# Designing a minibinder for a Rhizobium thermonuclease family protein

The binder covers a surface where a loop with two consecutive prolines lies near a patch bearing arginine, lysine and tryptophan side chains. This surface belongs to a thermonuclease family protein from Rhizobium, and the binder is a 64-residue miniprotein. All structures and binding outcomes here come from computation, not measurement.

Target sequence: MRPLRRQAQRPHDLRLFTAIASLSPSAIGFLASVASAQLSSSASEAFSVCGSGQRITCVVDGDTFWFRGEKIRIADIDTPELSPPRCQRERERGLAAKQRLLEILNSGPISLKTTARNEDRFGRKPRIVYRDRRSVGDILVAEGLARKWEGSRRSWCE

Starting binder: QLLDELYDQMQDNDPFYDYMRRNHPGYPRYGPYGRSPEDLYFYMEYLRERYPWTFEQLLKELRQ

Computed backbone of the complex, before any changes:
């Protein structure tokens, strides 16, 4: 078993302190300012399917994606699970939902609206996601790729 | 590739993280990049216990 030694021996913690010292105060202040001013739909970015590398802007599944380094959960919907699926139907529908979300997010700029919860217990940020003036969650529900959340998870297998 | 799919399923898998914390608290916490054979062993254990259909499909593919 290789438990705590890997975490305690992360050299990038020391590199982070050194790298921060190499940034000019103007650059740090500008990046923070730009981040605050651009939490709304200032620009679209190209989304990919998430891989093993650092996750910045990529789709995980039909209701979860990373945007500018933050893990976003599309509020008030549920899509079929892919990690792992519980049956063949769930796998097929989940892949379709994931691919459709990727297409929607890449079709133009998005905007995020905060819900009553800013962050869930897993560190995801629940958000209502808009393409122009249309809710992405509502689009997925209308296409049969998602369901409105009704207090408990409903099976995708029957 | 089958192995790549299994490793991808472990990425950002909060229920699997919860399983490991409860059942294997001495094992190091899973980071953003889980590509070790030990991680795969525990993920297969997790699938056998919690996702029997998925585990059976995996076994069928390995037997081919």
């Amino acid at each position: 078993m290789r438990p705590l030694r890997r975490q305690a021996q992360r050299p990038h913690d020391l590199r982070l302190f050194t790298a921060i010292a190499s940034l000019s105060p103007s650059a740090i202040g500008f990046l923070a300012s730009v981040a605050s001013a651009q939490l709304s739909s200032s620009a679209s970015e190209a989304f990919s399917v998430c891989g093993s590398g650092q996750r910045i802007t990529c789709v995980v599944d039909g209701d979860t994606f990373w945007f500018r380094g933050e893990k976003i959960r599309i509020a008030d919907i549920d899509t079929p699970e892919l990690s792992p699926p519980r049956c063949q139907r769930e796998r097929e529908r989940g892949l379709a939902a994931k691919q459709r979300l990727l297409e929607i997010l890449n079709s133009g700029p998005i905007s995020l609206k905060t819900t009553a919860r800013n962050e869930d217990r897993f560190g995801r940020k629940p958000r209502i996601v808009y393409r122009d003036r249309r809710s992405v969650g509502d689009i997925l529900v209308a296409e049969g790729l998602a369901r409105k959340w009704e207090g408990s998870r409903r099976s995708w297998c029957e | 590739q089958l192995l790549d799919e299994l490793y991808d399923q472990m990425q950002d898998n909060d229920p699997f993280y919860d399983y490991m914390r409860r059942n294997h608290p001495g094992y190091p916490r899973y980071g953003p990049y889980g590509r070790s054979p030990e991680d795969l062993y525990f993920y297969m254990e997790y699938l056998r216990e919690r996702y029997p259909w998925t585990f059976e499909q995996l076994l069928k593919e390995l037997r081919q």

Substitutions are always in the binder. Each mutant is made from the current lead, the best design so far, and compared with it.

## The first loop and the binder's outskirts

Binder D12 forms salt bridges with target R55 and K71 and a hydrogen bond with W66. Binder Y27 has no steady target contact, and Y43 grazes target S83 and P84. What happens when D12E, Y27F and Y43E are made together?

Result: The combination is predicted to weaken binding, and no reliable pose emerges. The longer acid at position 12 may fit poorly, but the three substitutions cannot be judged separately.

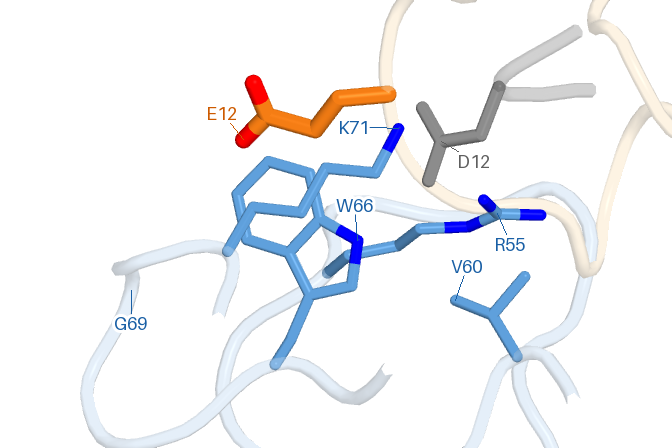
D12E near target R55, V60, W66 and K71, with the old side chain gray, the new one orange and target residues blue. These views use one predicted model apiece and draw its polar contacts as dashes; the text follows the consensus of the predictions, so the two can differ.

Binder Q11, in the same loop as D12, rests against target R55. How does the aromatic substitution Q11Y fare?

Result: Predicted affinity is essentially unchanged. Tyrosine also rests on R55, while the pose shifts and binder D18 meets target F122. One contact with the arginine seems about as good as the other here.

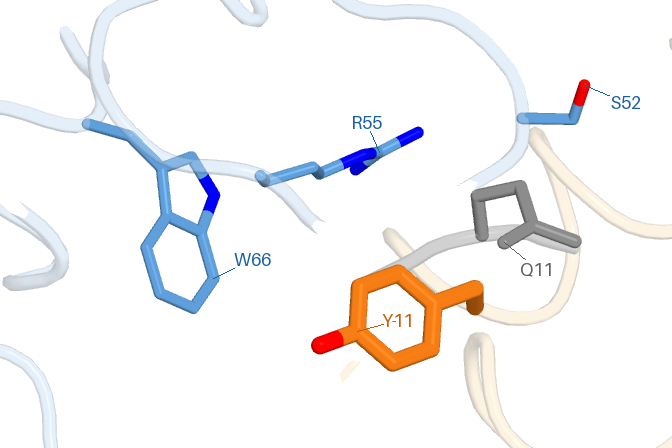
Q11Y with target S52, R55 and W66.

Binder E38, in helix 3, makes no lasting contact with the target. What does reversing its charge with E38R do?

Result: It is predicted to be harmless. The arginine finds no partner either, which probably explains the indifference, although binder Q9 loses contact with target P84.

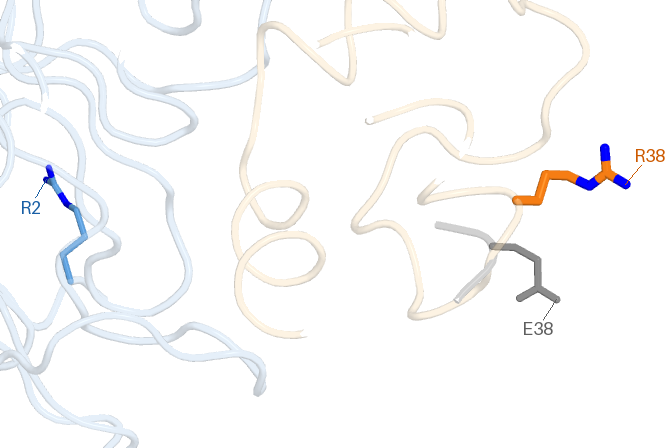
E38R with target R2.

Binder R35 sits in a loop and just brushes target S52. How does the smaller, uncharged R35V compare?

Result: The mutant performs about equally in silico. Valine has no steady target contact, suggesting that the glancing touch contributes little.

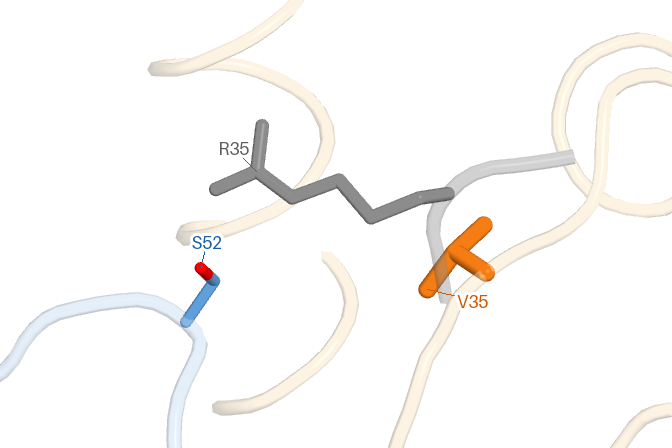
R35V with target S52.

D12Y puts a neutral ring in place of the binder aspartate that bonds to target R55, W66 and K71. What does the exchange do?

Result: It is predicted to be harmless. Tyrosine lies against R55 and W66, while both salt bridges disappear, as does the hydrogen bond from binder N13 to the backbone of target S83. Aromatic packing may compensate for the lost polar bonds.

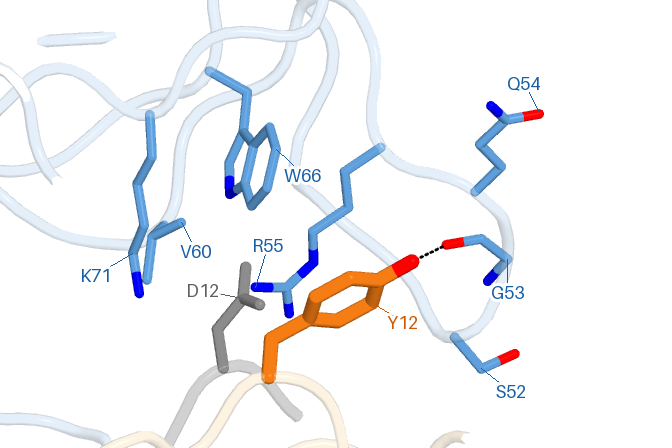
D12Y with target R55, V60, W66 and K71.

Binder R29 is a loop residue without a regular partner on the target. What follows from R29Y?

Result: Predicted affinity holds steady. The pose shifts and binder D14 gains a salt bridge with target R124, but the tyrosine stays out of the interface, which may be why it matters little.

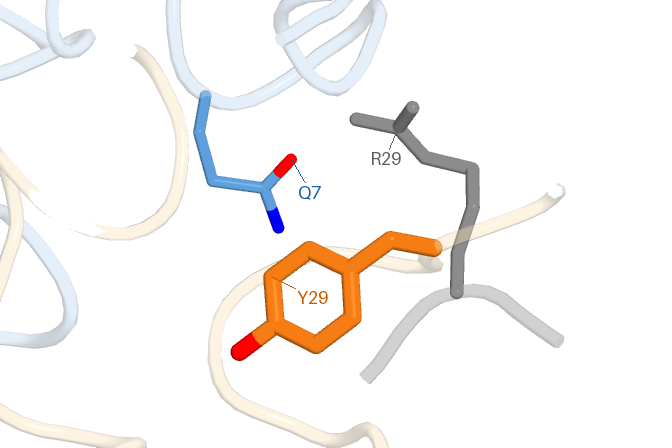
R29Y with target Q7.

## Position 12 and the target's strands

The starting design is still the current lead, with D12 bridging target R55 and K71. How does D12N, similar in shape but uncharged, compare?

Result: This mutant is a poorer predicted binder, with no dependable pose. Asparagine cannot form salt bridges and, unlike tyrosine, has no broad face to offer instead, a plausible reason for the decline.

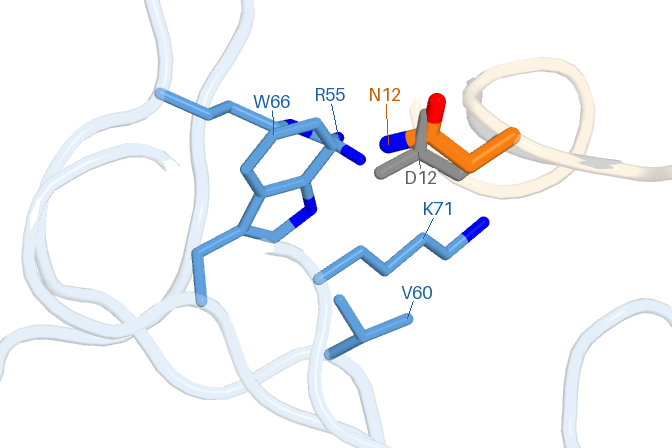
D12N with target R55, V60, W66 and K71.

D12F replaces the same salt-bridging aspartate with a ring that has no hydroxyl. What is its effect?

Result: Predicted binding is about the same. Phenylalanine leans on target R55, binder L2 picks up target R91, and binder Q9 leaves target S83. A ring against the flat end of arginine appears to be an adequate substitute for the charge.

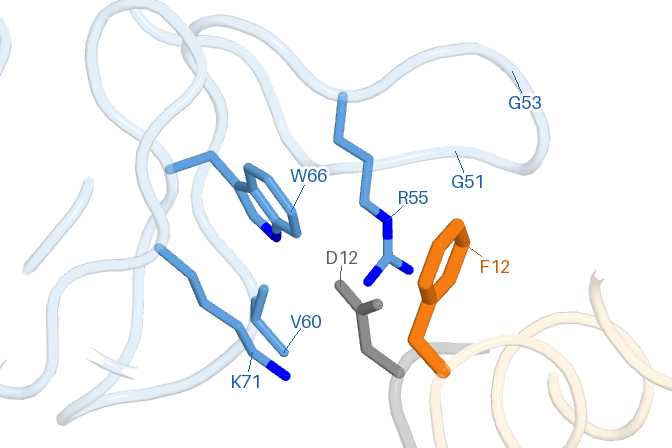
D12F with target R55, V60, W66 and K71.

What about D12I, which presents a branched hydrocarbon where aspartate meets target R55, W66 and K71?

Result: Predicted affinity decreases, and the binder cannot be placed with confidence. Hydrophobicity alone seems insufficient, since isoleucine supplies neither a negative charge nor an aromatic face.

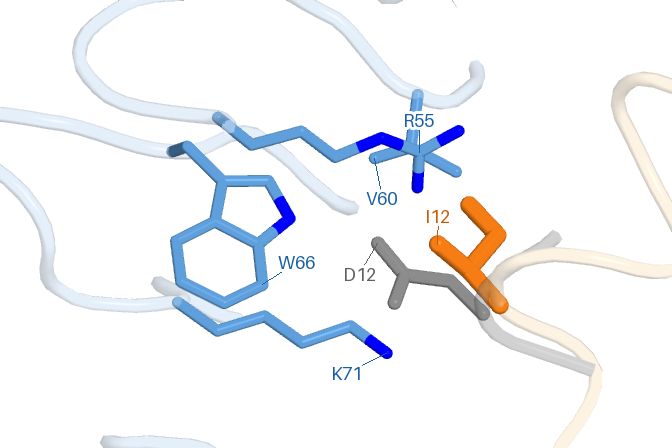
D12I with target R55, V60, W66 and K71.

## Helices 4 and 2

Binder W53, in helix 4, lies across target R86, C87 and Q88, just past the two prolines. What does W53P do?

Result: It is predicted to be harmful, leaving the pose uncertain. Proline removes a large packing surface and may also disturb the helix.

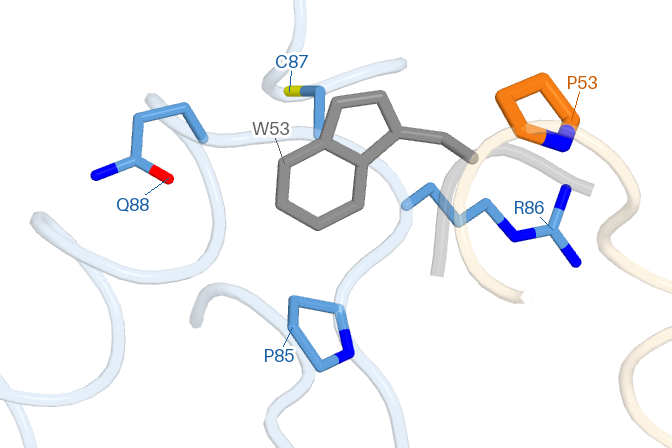
W53P with target P85, R86, C87 and Q88.

Binder D14, in helix 2, forms a salt bridge with target K71 and touches F122. How does D14Y fare?

Result: Predicted affinity increases greatly, and this mutant becomes the current lead. Tyrosine keeps the F122 contact and gives up the salt bridge. The pose shifts so that helix 1 gains contacts: binder L2 with target R91, E5 with L95, and L6 with P84. Binder Q9 leaves P84, and N13 loses its hydrogen bond to S83. Pairing two aromatic rings may help, but the benefit could come largely from reseating helix 1.

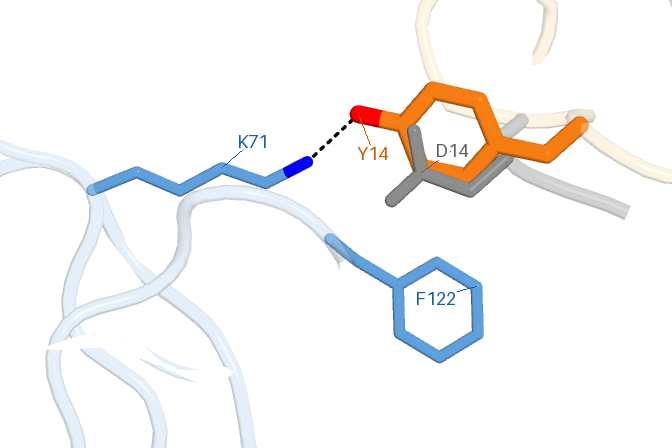
D14Y with target K71 and F122.

In this lead, binder E5 pairs with target R91 and touches L95, N13 skims target S83, and Y14 contacts target F122. What comes of combining E5Y, N13D and Y14R?

Result: The mutant underperforms badly in silico and has no trustworthy pose. Losing the E5 salt bridge or placing arginine near target K71 could each be costly, but neither is tested alone.

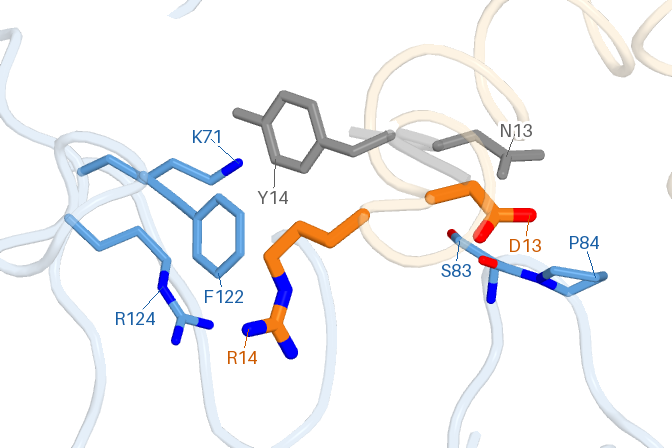
Y14R and N13D with target K71, S83, P84, F122 and R124.

## Helix 1, helix 3 and the loops

Binder Q11 still rests on target R55. What does Q11Y do now that the lead carries Y14?

Result: It is predicted to weaken binding sharply. Tyrosine contacts target S52 and R55, and the pose shifts. Binder D8 gains target G51 and S52, and Q9 regains P84, but the contacts that L2, E5 and L6 acquired all vanish. A substitution tolerated in one background can apparently unseat helix 1 in another.

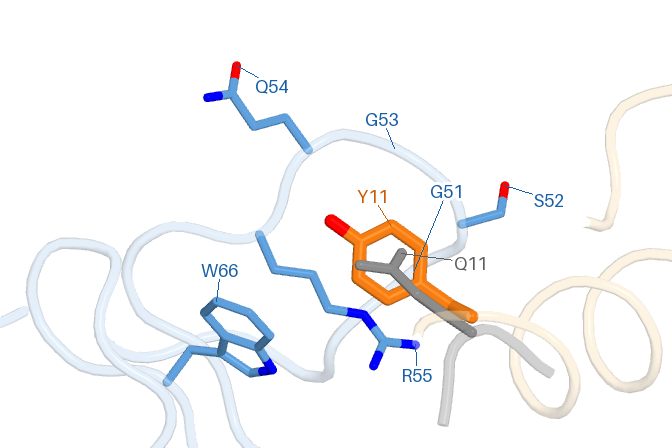
Q11Y with target G51, S52, R55 and W66.

Binder L47, in helix 3, sits against target P84. How does L47M, another hydrophobic side chain, compare?

Result: It is a much poorer predicted binder, lacking a reliable pose. Branched leucine may fit the proline ring better than flexible methionine, though that single contact hardly explains so large a drop.

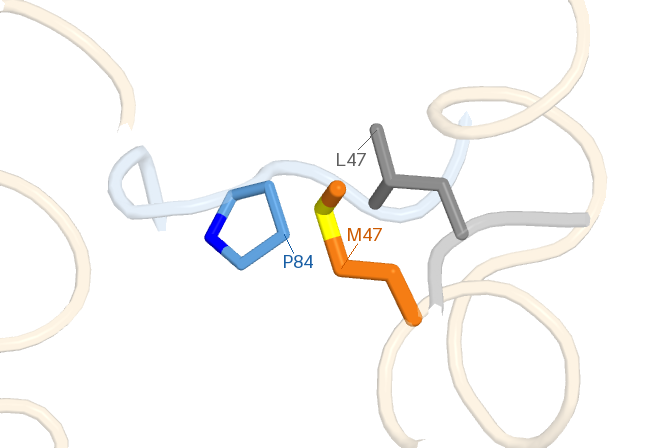
L47M with target P84.

Binder D8 has a backbone hydrogen bond with target R55. Binder Q9 bonds to the backbone of target V60 and touches V60, L82 and S83, while binder Y43 grazes target P84. What do D8I, Q9M and Y43L do together?

Result: They are predicted to be harmful. I8 keeps the backbone bond and adds target G51, M9 retains only S83, and L43 has no steady contact. Binder N13 regains its bond to S83 and W53 adds target P85, but the L2, E5 and L6 contacts are lost. The missing glutamine hydrogen bond is one possible cause among several.

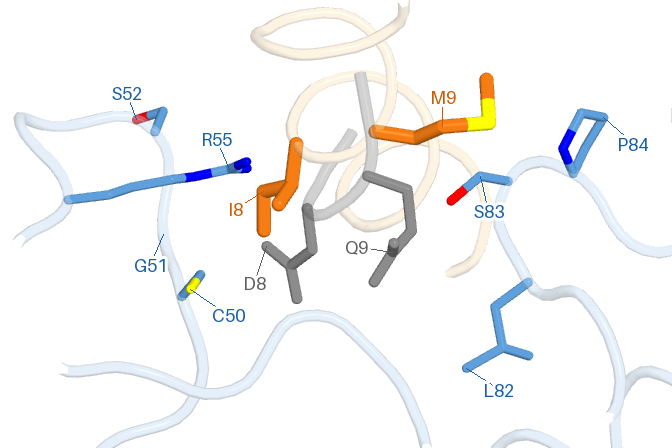
Q9M and D8I with target G51, R55, L82, S83 and P84.

Binder R29 has no steady contact with the target. What is the effect of R29P in its loop?

Result: Predicted affinity decreases steeply, and no clear pose is found. Contacts do not explain this. Since tyrosine is tolerated here in the starting design, proline's rigid backbone may be distorting the binder itself.

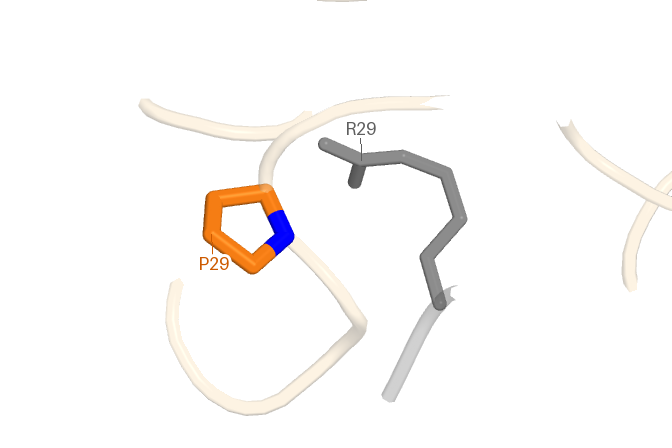
R29P, with no target residue close enough to be drawn.

Binder D4 and M10, in helix 1, have no steady target contacts, while Q11 lies on target R55. How do D4E, M10F and Q11Y fare together?

Result: The trio is predicted to strengthen binding and is carried forward. Y11 packs against target R55 and W66, binder D12 loses its salt bridge to R55, and the helix 1 contacts survive. Neither E4 nor F10 steadily touches the target. Because Q11Y alone is predicted to be very harmful on the same lead, one or both may help indirectly, perhaps by steadying helix 1.

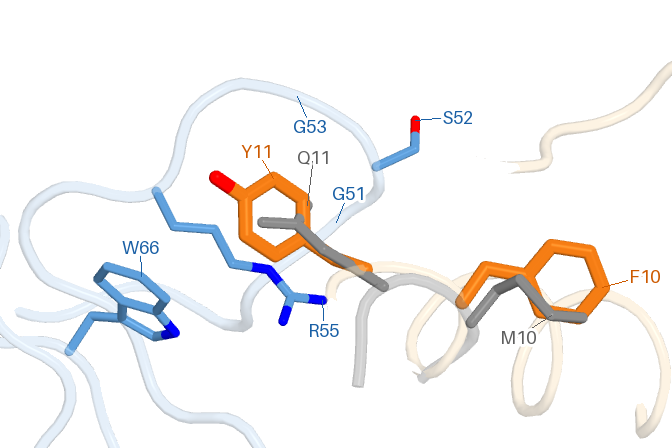
Q11Y and M10F with target G51, S52, R55 and W66.

## What this target wants

The best design carries D4E, M10F, Q11Y and D14Y. It is a far better predicted binder than the start, and its interface is modelled with confidence.

Final binder: QLLEELYDQFYDNYPFYDYMRRNHPGYPRYGPYGRSPEDLYFYMEYLRERYPWTFEQLLKELRQ

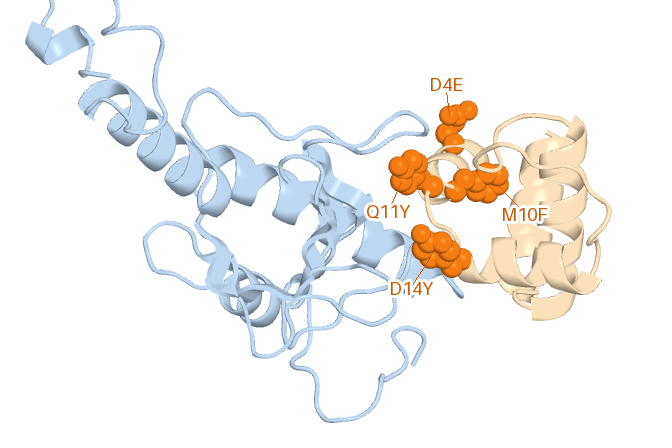
The final complex, with the target pale blue, the binder pale orange and side chains that differ from the start as orange spheres.

The predictions favor hydrophobic and aromatic side chains around the target's proline loop. Binder L6, L47, Y51 and T54 gather on target P84, T54 also bonds to the backbone of P85, and binder W53 spans target R86, C87, Q88 and R91.

They also favor a well-seated helix 1, with leucine at binder position 2 against target R91, glutamate at 5 pairing with R91 and touching L95, and glutamine at 9 bonding to the backbone of target V60. Tyrosine at 14 accompanies this arrangement, although it keeps no steady target contact in the final model.

At target R55, W66 and K71, aspartate suits binder position 12, with aromatic rings tolerated in the starting design. Tyrosine at 11 is favored only in the company of E4 and F10.

The predictions argue against asparagine or isoleucine at binder position 12, methionine at 47, proline at 29 or 53, and changes that pull helix 1 away from target P84, R91 and L95.